# An antibody Fv against the helical face of an LprI-domain protein

An arginine projects from a helix of the target, a lysozyme inhibitor LprI N-terminal domain-containing protein from Roseobacteraceae. Around it lie small alanine and glycine residues, a hydrophobic patch and several acidic side chains.

Target sequence: MKTLICAVTFAALCSPLWGQVQGAEACLAKAMQNGTDPTLCLDAPDAACMDNAQETPVVSTSCFAENRAQWGAAIGKRMDMLPDTTDTTVARIEARYDVIGAMVQCDRIEALAKAASDLSGPQIALQKERCLARANALTYVRLFARTHPAVEDSQ

Starting antibody Fv: VH: EVQLVQSGAEVKKPGSSVKVSCKASGGTKSGYSISWVRQAPGQGLEWMGVIIPFLGYIDYAQKFQGRVTITADESTSTAYMELSSLRSEDTAVYYCARGPWYDPTGPLEYWGQGTLVTVSS VL: NFMLTQPHSVSESPGKTVTISCTRSSGDIVSRFVQWYQQRPGSAPTTVIYRNTLRPSGVPDRFSGSIDSSSNSASLTISGLKTEDEADYYCQSQGDSRFSMVFGGGTKLTVL

The two are predicted to dock like this:
């Protein structure tokens, strides 16, 4: 499925953001049920932003920035829903350091691309924003998995 | 909707300290940062520092390192900025502003009304 | 840290178009998103452009943003100028640390 991002400045260009965050919980729950790799739930939103990466990297960068923001909002929302238990306290601590570690790794990737690649400035910015979007998505996946019994079973 | 309400204007003498409060209503409890930005009369915006309670993260602009302390009280949804050893050039409007921590390259989405601090003899 | 340099003031007539530049002193303009804030006298800033080109809900479509790698700058363009657009405008990017910020010096827009 191709995902088109609707920029606020382009009312006639509207991209549906279906499947990024709204579908993630169902995809993750199914993966946990079936014992399959939950990180596969992240592939479609990532691939959708790459459609214009070569021709218009600024468009792809904005697409990944929107994905990053939506995954980040999902992290915050899930954190706010957690009851106060030892297990959820552990999950919050782990999410905190997952985010910190990921931001450091995305900075490292940017620095290496500047030093050792033929990528243009716009392409380096794209690569970094993709790194950040995937980092937030992976943090959400881990948070979901760590807290699924505490949230879903207590409902 | 997020609203930020700051404490009232203050008049201070040189050498003293000021502590400005910023109370938030609305928004997620886990998904925010609070930055402090000041503006001297007729001058531009100047970033002073940030606190991100979820990450346990605090940082200050080098210019203010050693004089500024930013804290937060999660139980009251209130952030504080304290500036010590005040000088006349610290006369400014002090703003708190909120953005999502998970979007560190994004805008400051919500701003308080500003607090005028006047430093005079 | 780098600096973001804006013209001190610009002016233009109602109905016309103005462009406000924001030039980065070191490092690439494209390495960090640029935001634009509008500030009217006595008021807190409000966002008119974020992530280089996007408008928040409620901001008129006559406001647009762009970046240019060759001049290492961002631009805010306001077309169909109205007297209500008279304000100070600031560009902003992420600073050298993850959560730090750099503001441009600000541009006073006068609509004559």
């Amino acid at each position: 499925m191709k995902t088109l991002i609707c920029a606020v400045t382009f009312a006639a260009l509207c991209s549906p953001l279906w499947g990024q965050v709204q579908g993630a919980e169902a995809c993750l729950a199914k993966a946990m049920q079936n014992g399959t790799d939950p990180t596969l739930c992240l592939d479609a939103p990532d691939a959708a932003c790459m459609d214009n990466a070569q021709e218009t990297p600024v468009v792809s960068t904005s697409c990944f920035a929107e994905n990053r923001a939506q995954w980040g909002a999902a992290i915050g929302k899930r954190m706010d829903m957690l009851p106060d238990t030892t297990d959820t306290t552990v999950a919050r601590i782990e999410a905190r350091y997952d985010v910190i570690g990921a931001m450091v790794q995305c900075d490292r990737i940017e620095a290496l691309a500047k030093a050792a690649s033929d990528l243009s400035g716009p392409q380096i910015a794209l690569q970094k924003e993709r790194c950040l979007a995937r980092a937030n998505a992976l943090t959400y996946v881990r948070l979901f998995a760590r807290t699924h019994p505490a949230v879903e079973d207590s409902q | 909707e997020v609203q930020l309400v700051q404490s009232g204007a203050e008049v201070k003498k040189p050498g003293s300290s000021v502590k400005v409060s910023c109370k938030a209503s609305g928004g997620t409890k886990s998904g925010y940062s609070i930055s402090w930005v000041r503006q001297a009369p007729g001058q531009g915006l100047e970033w002073m520092g940030v606190i991100i309670p979820f990450l346990g993260y605090i940082d200050y602009a080098q210019k203010f390192q050693g004089r500024v302390t930013i804290t937060a009280d999660e139980s009251t949804s209130t952030a504080y900025m304290e500036l010590s050893s005040l000088r006349s050039e610290d006369t400014a409007v002090y703003y708190c502003a909120r953005g999502p921590w998970y979007d560190p390259t994004g805008p400051l989405e919500y701003w308080g009304q500003g607090t005028l601090v006047t430093v005079s003899s | 840290n780098f600096m973001l340099t804006q013209p001190h003031s610009v002016s233009e007539s109602p109905g016309k178009t103005v462009t406000i530049s924001c030039t980065r002193s070191s490092g690439d303009i494209v390495s960090r998103f640029v935001q634009w804030y509008q500030q009217r006298p006595g008021s807190a800033p409000t966002t008119v452009i974020y992530r280089n080109t996007l408008r928040p809900s409620g901001v008129p479509d006559r406001f647009s943003g762009s970046i240019d790698s060759s001049s290492n700058s961002a631009s805010l363009t306001i077309s169909g100028l109205k007297t209500e657009d008279e304000a100070d405008y600031y560009c902003q990017s992420q600073g050298d640390s993850r959560f730090s910020m750099v503001f441009g010096g600000g541009t006073k827009l006068t609509v004559l």

All structures and outcomes here were computed, so each verdict reflects a predicted interface and not a laboratory measurement. Residues are numbered sequentially along each chain. Each variant was compared with the parent sequence, meaning the best design up to that point.

## The light-chain edge and the helix carrying Arg68

The light-chain mutation V30A gave a better predicted binder and was carried forward. In CDR-L1, Val30 had rested against target Gly121 and Pro122, whereas the smaller alanine reached only Pro122. Elsewhere, heavy-chain Leu55 gained contact with target Met103, and heavy-chain Thr105 lost its hydrogen bond to target Arg68. The benefit may have come from a subtle resettling of the interface, since the local contacts did not explain it.

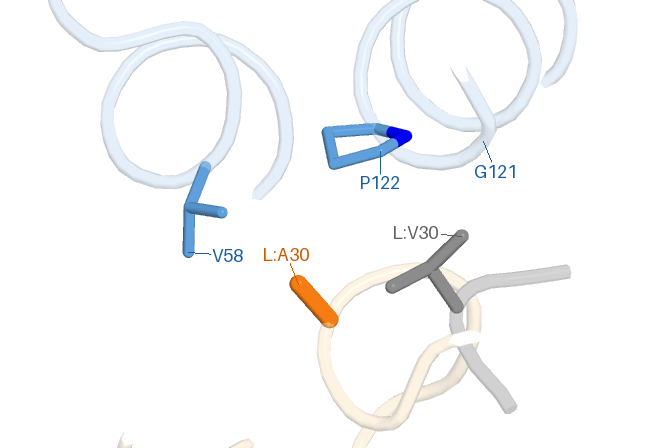
Light-chain V30A is shown near target Gly121 and Pro122, with the old side chain gray, the new one orange and target residues blue. The close-ups each come from a single predicted structure, whose polar contacts are dashed; the text follows the consensus of the predictions, so the two can differ.

Combining heavy-chain D103E with light-chain R98S left predicted binding about the same, and neither was kept. Heavy-chain Asp103 had formed a salt bridge with target Arg68, but the glutamate found no stable partner in this variant. In CDR-L3, serine replaced the arginine's salt bridge to target Asp107 with a hydrogen bond. A level result from paired mutations can mean that neither matters or that their effects cancel.

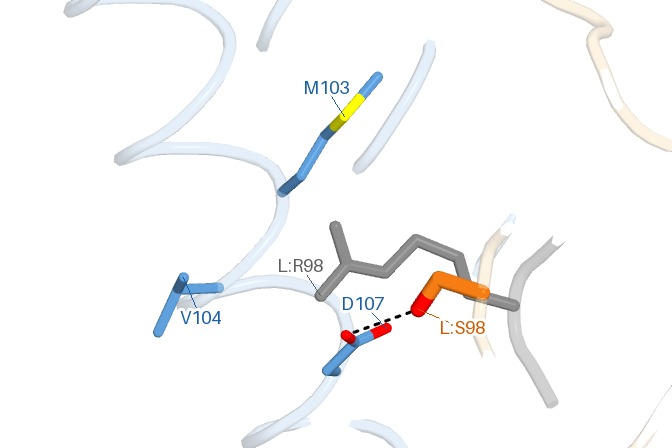
Light-chain R98S is shown with target Met103, Val104 and Asp107.

Heavy-chain D103E alone made a better predicted binder, which became the parent sequence. This time the glutamate kept the salt bridge to target Arg68 and also lay against that residue, plausibly because its extra methylene gave it more reach. The previous variant differed only by light-chain R98S, which suggests that losing that arginine had offset the gain.

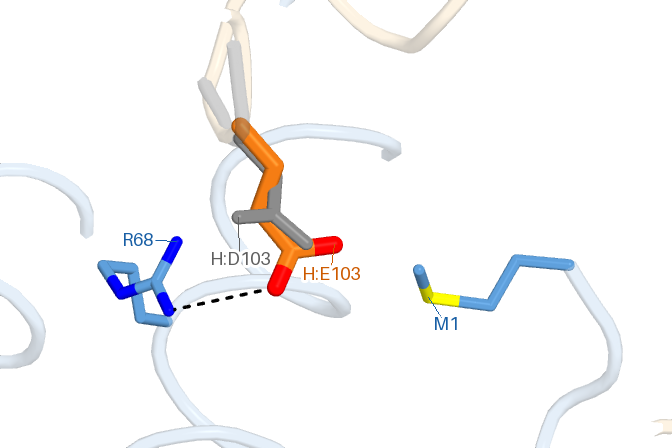
Heavy-chain D103E is shown with target Met1 and Arg68.

With light-chain S31D, predicted binding was essentially unchanged, so serine stayed. It had only grazed target Glu110 and Lys114. Aspartate formed a salt bridge with the lysine but also brought its negative charge near the glutamate, and the attraction and repulsion probably balanced.

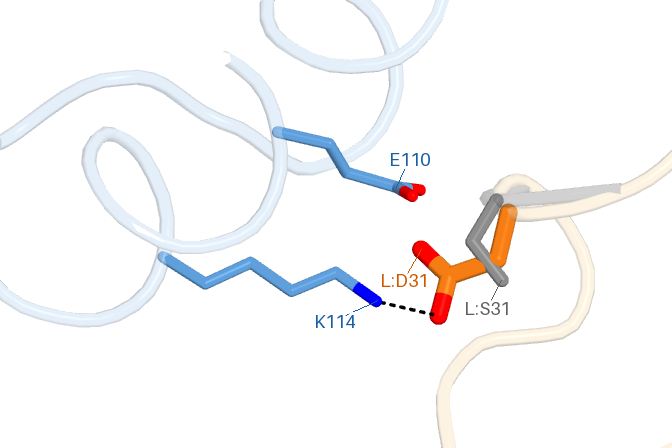
Light-chain S31D is shown with target Glu110 and Lys114.

## The CDR-H3 aromatics and the surrounding loops

The variant carrying heavy-chain S30G and Y102N was a poorer predicted binder and was dropped. Glycine preserved the backbone hydrogen bond to target Asp80 but gave up serine's side-chain bond to it, along with contact to target Met79. Asparagine still hydrogen-bonded to target Arg68, yet no longer covered target Ala69, Gly72 and Ala73 as the tyrosine had. Such small residues leave a flat helix surface that suits a ring, although either mutation could have caused the decline.

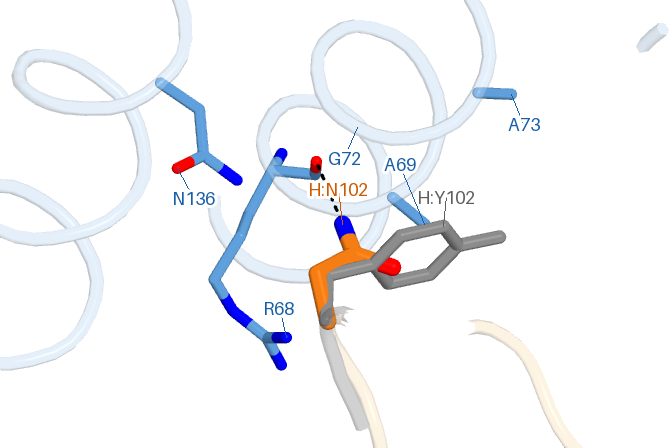
Heavy-chain Y102N is shown with target Arg68, Ala69, Gly72 and Ala73.

Heavy-chain W101T also produced a poorer predicted binder, and tryptophan was retained. Its indole had hydrogen-bonded to the backbone of target Gly72 and nestled against Gly72, Ile75 and Val99. Threonine touched only target Gly72 and Ala73. The antibody shifted on the target, and heavy-chain Tyr102 lost its backbone hydrogen bond to target Arg68. The large ring therefore seems both to reach the hydrophobic patch and to hold the loop in position.

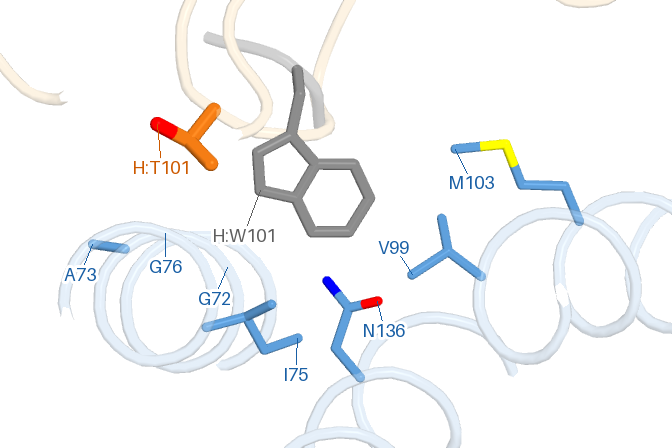
Heavy-chain W101T is shown with target Gly72, Ala73, Ile75 and Val99.

Together, light-chain R51M and R98M yielded a far poorer predicted binder, leaving the parent sequence in place. The methionines preserved the nonpolar contacts, from position 51 to target Ala65 and from position 98 to target Met103. Being uncharged, they could not maintain the respective salt bridges to target Glu66 and Asp107. Methionine mimics much of arginine's long flexible stem, so the lost charge is the likely cause, though the share belonging to each position is unknown.

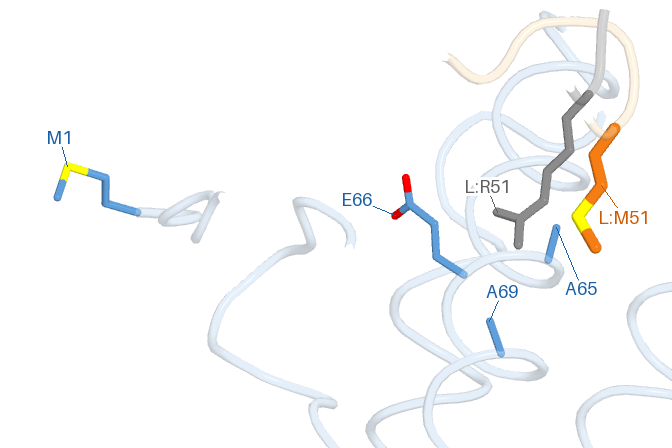
Light-chain R51M is shown with target Ala65, Glu66 and Ala69.

Heavy-chain E109D paired with light-chain A30V gave a comparable predicted binder and was not adopted. Neither acidic residue at heavy-chain position 109 made lasting contact with the target. The restored light-chain valine again touched target Gly121 as well as Pro122, but the added contact brought no net gain in this pairing.

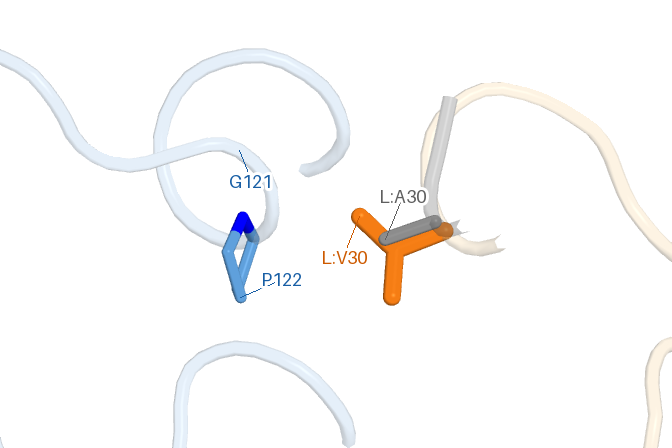
Light-chain A30V is shown with target Gly121 and Pro122.

Predicted binding also held level after heavy-chain Y102F, and tyrosine remained. Phenylalanine kept the backbone hydrogen bond to target Arg68 and still covered target Ala69 and Gly72, though not Ala73. Next door, heavy-chain Trp101 picked up contact with target Asn136. Because this mutation removed only the hydroxyl, that group appears dispensable when the ring is present.

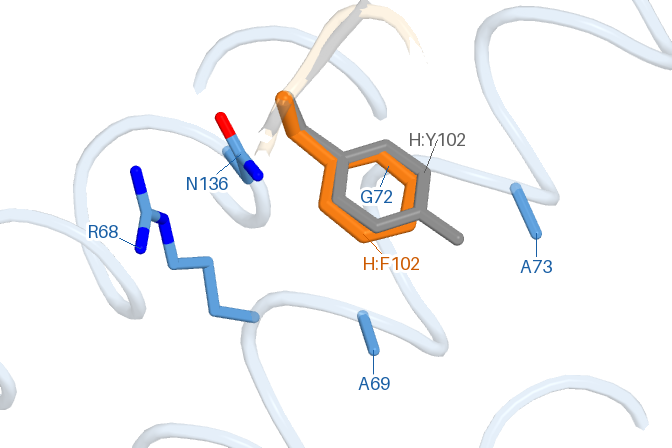
Heavy-chain Y102F is shown with target Arg68, Ala69, Gly72 and Ala73.

Light-chain Y50I and S57W resulted in a poorer predicted binder and were discarded. Neither position, the first in the framework and the second in CDR-L2, engaged the target consistently before or after mutation, so direct contacts did not explain the result. An indirect effect is possible: the adjacent light-chain Arg51 lost contact with target Ala65, while heavy-chain Phe54 and Tyr102 parted from target Val99 and Ala73, respectively.

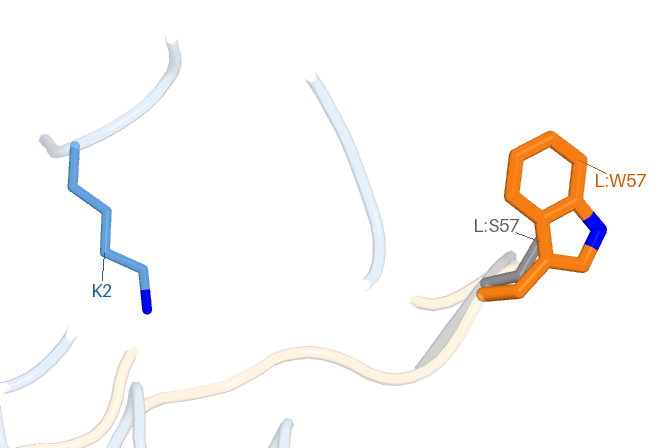
Light-chain S57W is shown with target Lys2.

With heavy-chain Y102R and E109Y, the Fv became a far poorer predicted binder, and both were set aside. Arginine retained the backbone hydrogen bond to target Arg68 and the contact with Gly72, but left target Ala69 and Ala73 uncovered. Replacing a flat ring with a flexible, positively charged side chain near a target arginine could well be unfavorable. Heavy-chain position 109 still had no regular target partner, but a bulky tyrosine there may have disturbed the loop.

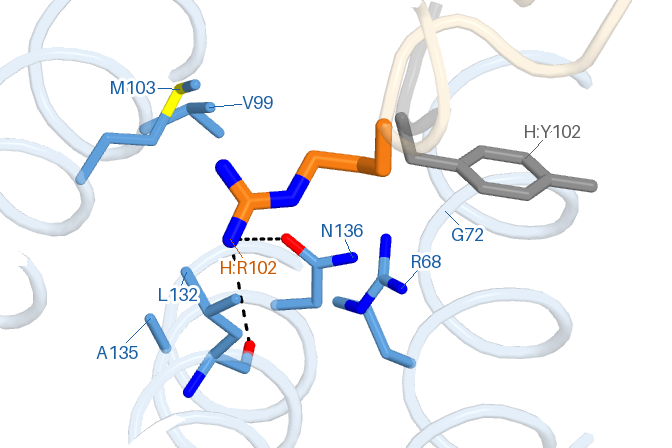
Heavy-chain Y102R is shown with target residues including Arg68, Gly72 and Asn136.

## CDR-H1, CDR-H2 and the region around Asp80 and Arg96

Heavy-chain S30N with light-chain R98S was a poorer predicted binder and went no further. Asparagine reproduced serine's interactions with target Met79 and Asp80. However, heavy-chain Phe54 lost its hold on target Ala95 and Arg96, and the backbone hydrogen bond to Arg96 passed to heavy-chain Leu55. Light-chain Ser98 lost contact with target Met103 and offered Asp107 a hydrogen bond in place of a salt bridge. This fits the earlier evidence favoring light-chain Arg98, without ruling out a cost from S30N.

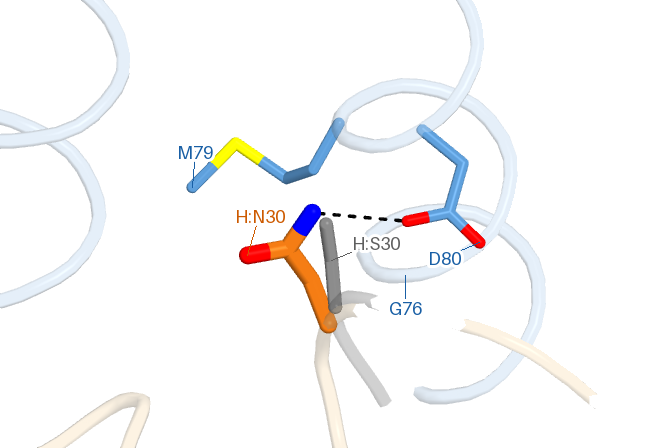
Heavy-chain S30N is shown with target Gly76, Met79 and Asp80.

Introducing heavy-chain Y57K alongside light-chain A30V gave a better predicted binder, and both entered the parent sequence. Lysine leaned on target Ile100 as tyrosine had, presumably through its aliphatic stem, while valine regained target Gly121. Heavy-chain Pro53 acquired a backbone hydrogen bond to target Arg96, although light-chain Phe99 lost contact with target Met103. Since A30V had brought no gain when paired with heavy-chain E109D, an adjustment of CDR-H2 is a plausible explanation, but no variant tested Y57K alone.

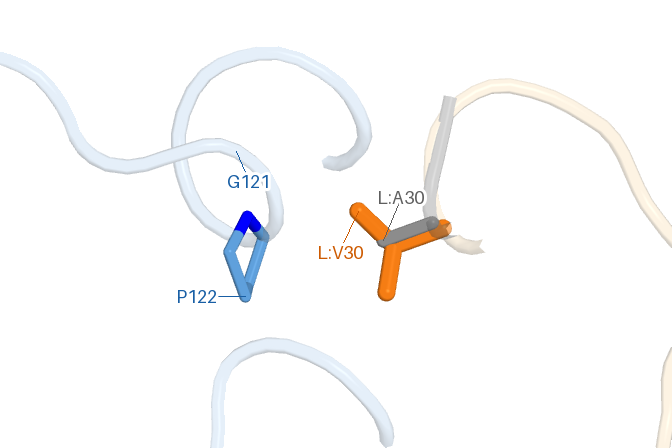
Light-chain A30V is shown beside target Gly121 and Pro122.

The heavy-chain mutation T28K made no appreciable difference to predicted binding and was left out. Threonine had only brushed target Asp80, and lysine merely skimmed target Lys77 and Asp80 without forming a salt bridge. A flexible charged side chain at the rim probably remains mostly in solvent, where it contributes little.

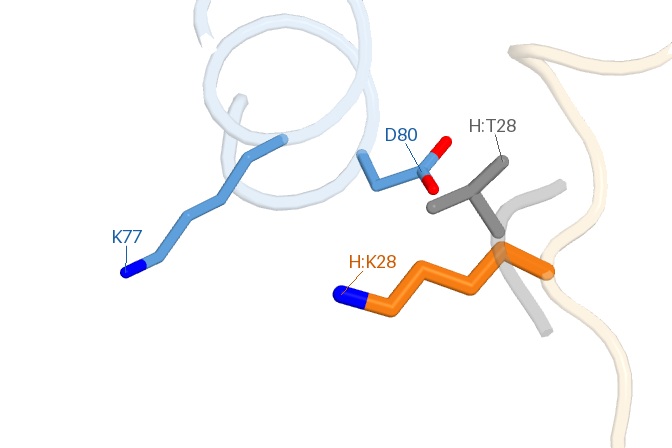
Heavy-chain T28K is shown with target Lys77 and Asp80.

## CDR-L1 between Thr61 and Glu129

Light-chain F33H led to a poorer predicted binder, so phenylalanine stayed. Its ring had spanned target Thr61, Ala65 and Glu129, and the smaller, more polar histidine exchanged that packing for a hydrogen bond to Glu129. Farther away, heavy-chain Leu55 lost contact with target Val99 and Met103, as did heavy-chain Lys57 with target Ile100. The hydrogen bond and a new salt bridge from light-chain Asp28 to target Lys114 apparently could not repay the lost packing.

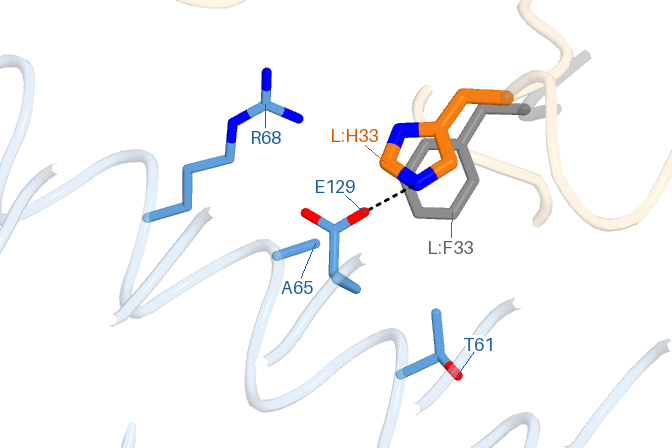
Light-chain F33H is shown with target Thr61, Ala65, Arg68 and Glu129.

## The whole interface

The best design overall was the variant that combined heavy-chain Y57K with light-chain A30V. Because light-chain position 30 had returned to valine, it differed from the start only by heavy-chain Y57K and D103E. It was a far better predicted binder than the starting Fv, and its interface was modelled with confidence.

Final sequence: VH: EVQLVQSGAEVKKPGSSVKVSCKASGGTKSGYSISWVRQAPGQGLEWMGVIIPFLGKIDYAQKFQGRVTITADESTSTAYMELSSLRSEDTAVYYCARGPWYEPTGPLEYWGQGTLVTVSS VL: NFMLTQPHSVSESPGKTVTISCTRSSGDIVSRFVQWYQQRPGSAPTTVIYRNTLRPSGVPDRFSGSIDSSSNSASLTISGLKTEDEADYYCQSQGDSRFSMVFGGGTKLTVL

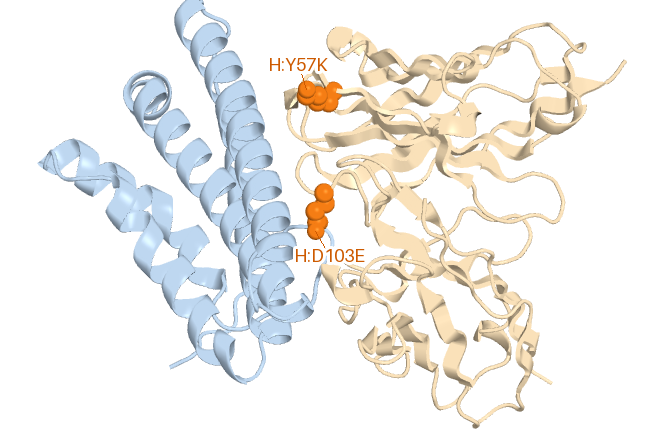
The final complex is shown with the target pale blue, the binder pale orange and the side chains that differ from the start as orange spheres.

Against this target, the predictions favored aromatic packing flanked by matched charges. Heavy-chain position 101 preferred tryptophan to threonine for reaching target Ile75 and Val99, and heavy-chain position 102 accepted either tyrosine or phenylalanine over target Ala69 and Gly72. Light-chain position 33 called for a nonpolar ring. Heavy-chain Phe54 and Leu55 also covered hydrophobic surface, though they were never varied.

Among polar residues, the predictions favored glutamate at heavy-chain position 103 opposite target Arg68, and designs that kept light-chain Arg51 and Arg98 opposite target Glu66 and Asp107. The best design also placed heavy-chain Ser30 at target Asp80, heavy-chain Lys57 at Ile100 and the untested light-chain Arg32 at Glu110.

The computed results argued against shrinking the central rings or making them charged, removing the charges of light-chain Arg51 and Arg98, and assuming that residues outside the contact surface can be changed freely. Adding a charge at the rim, where the target presented acidic and basic residues side by side, brought no predicted benefit.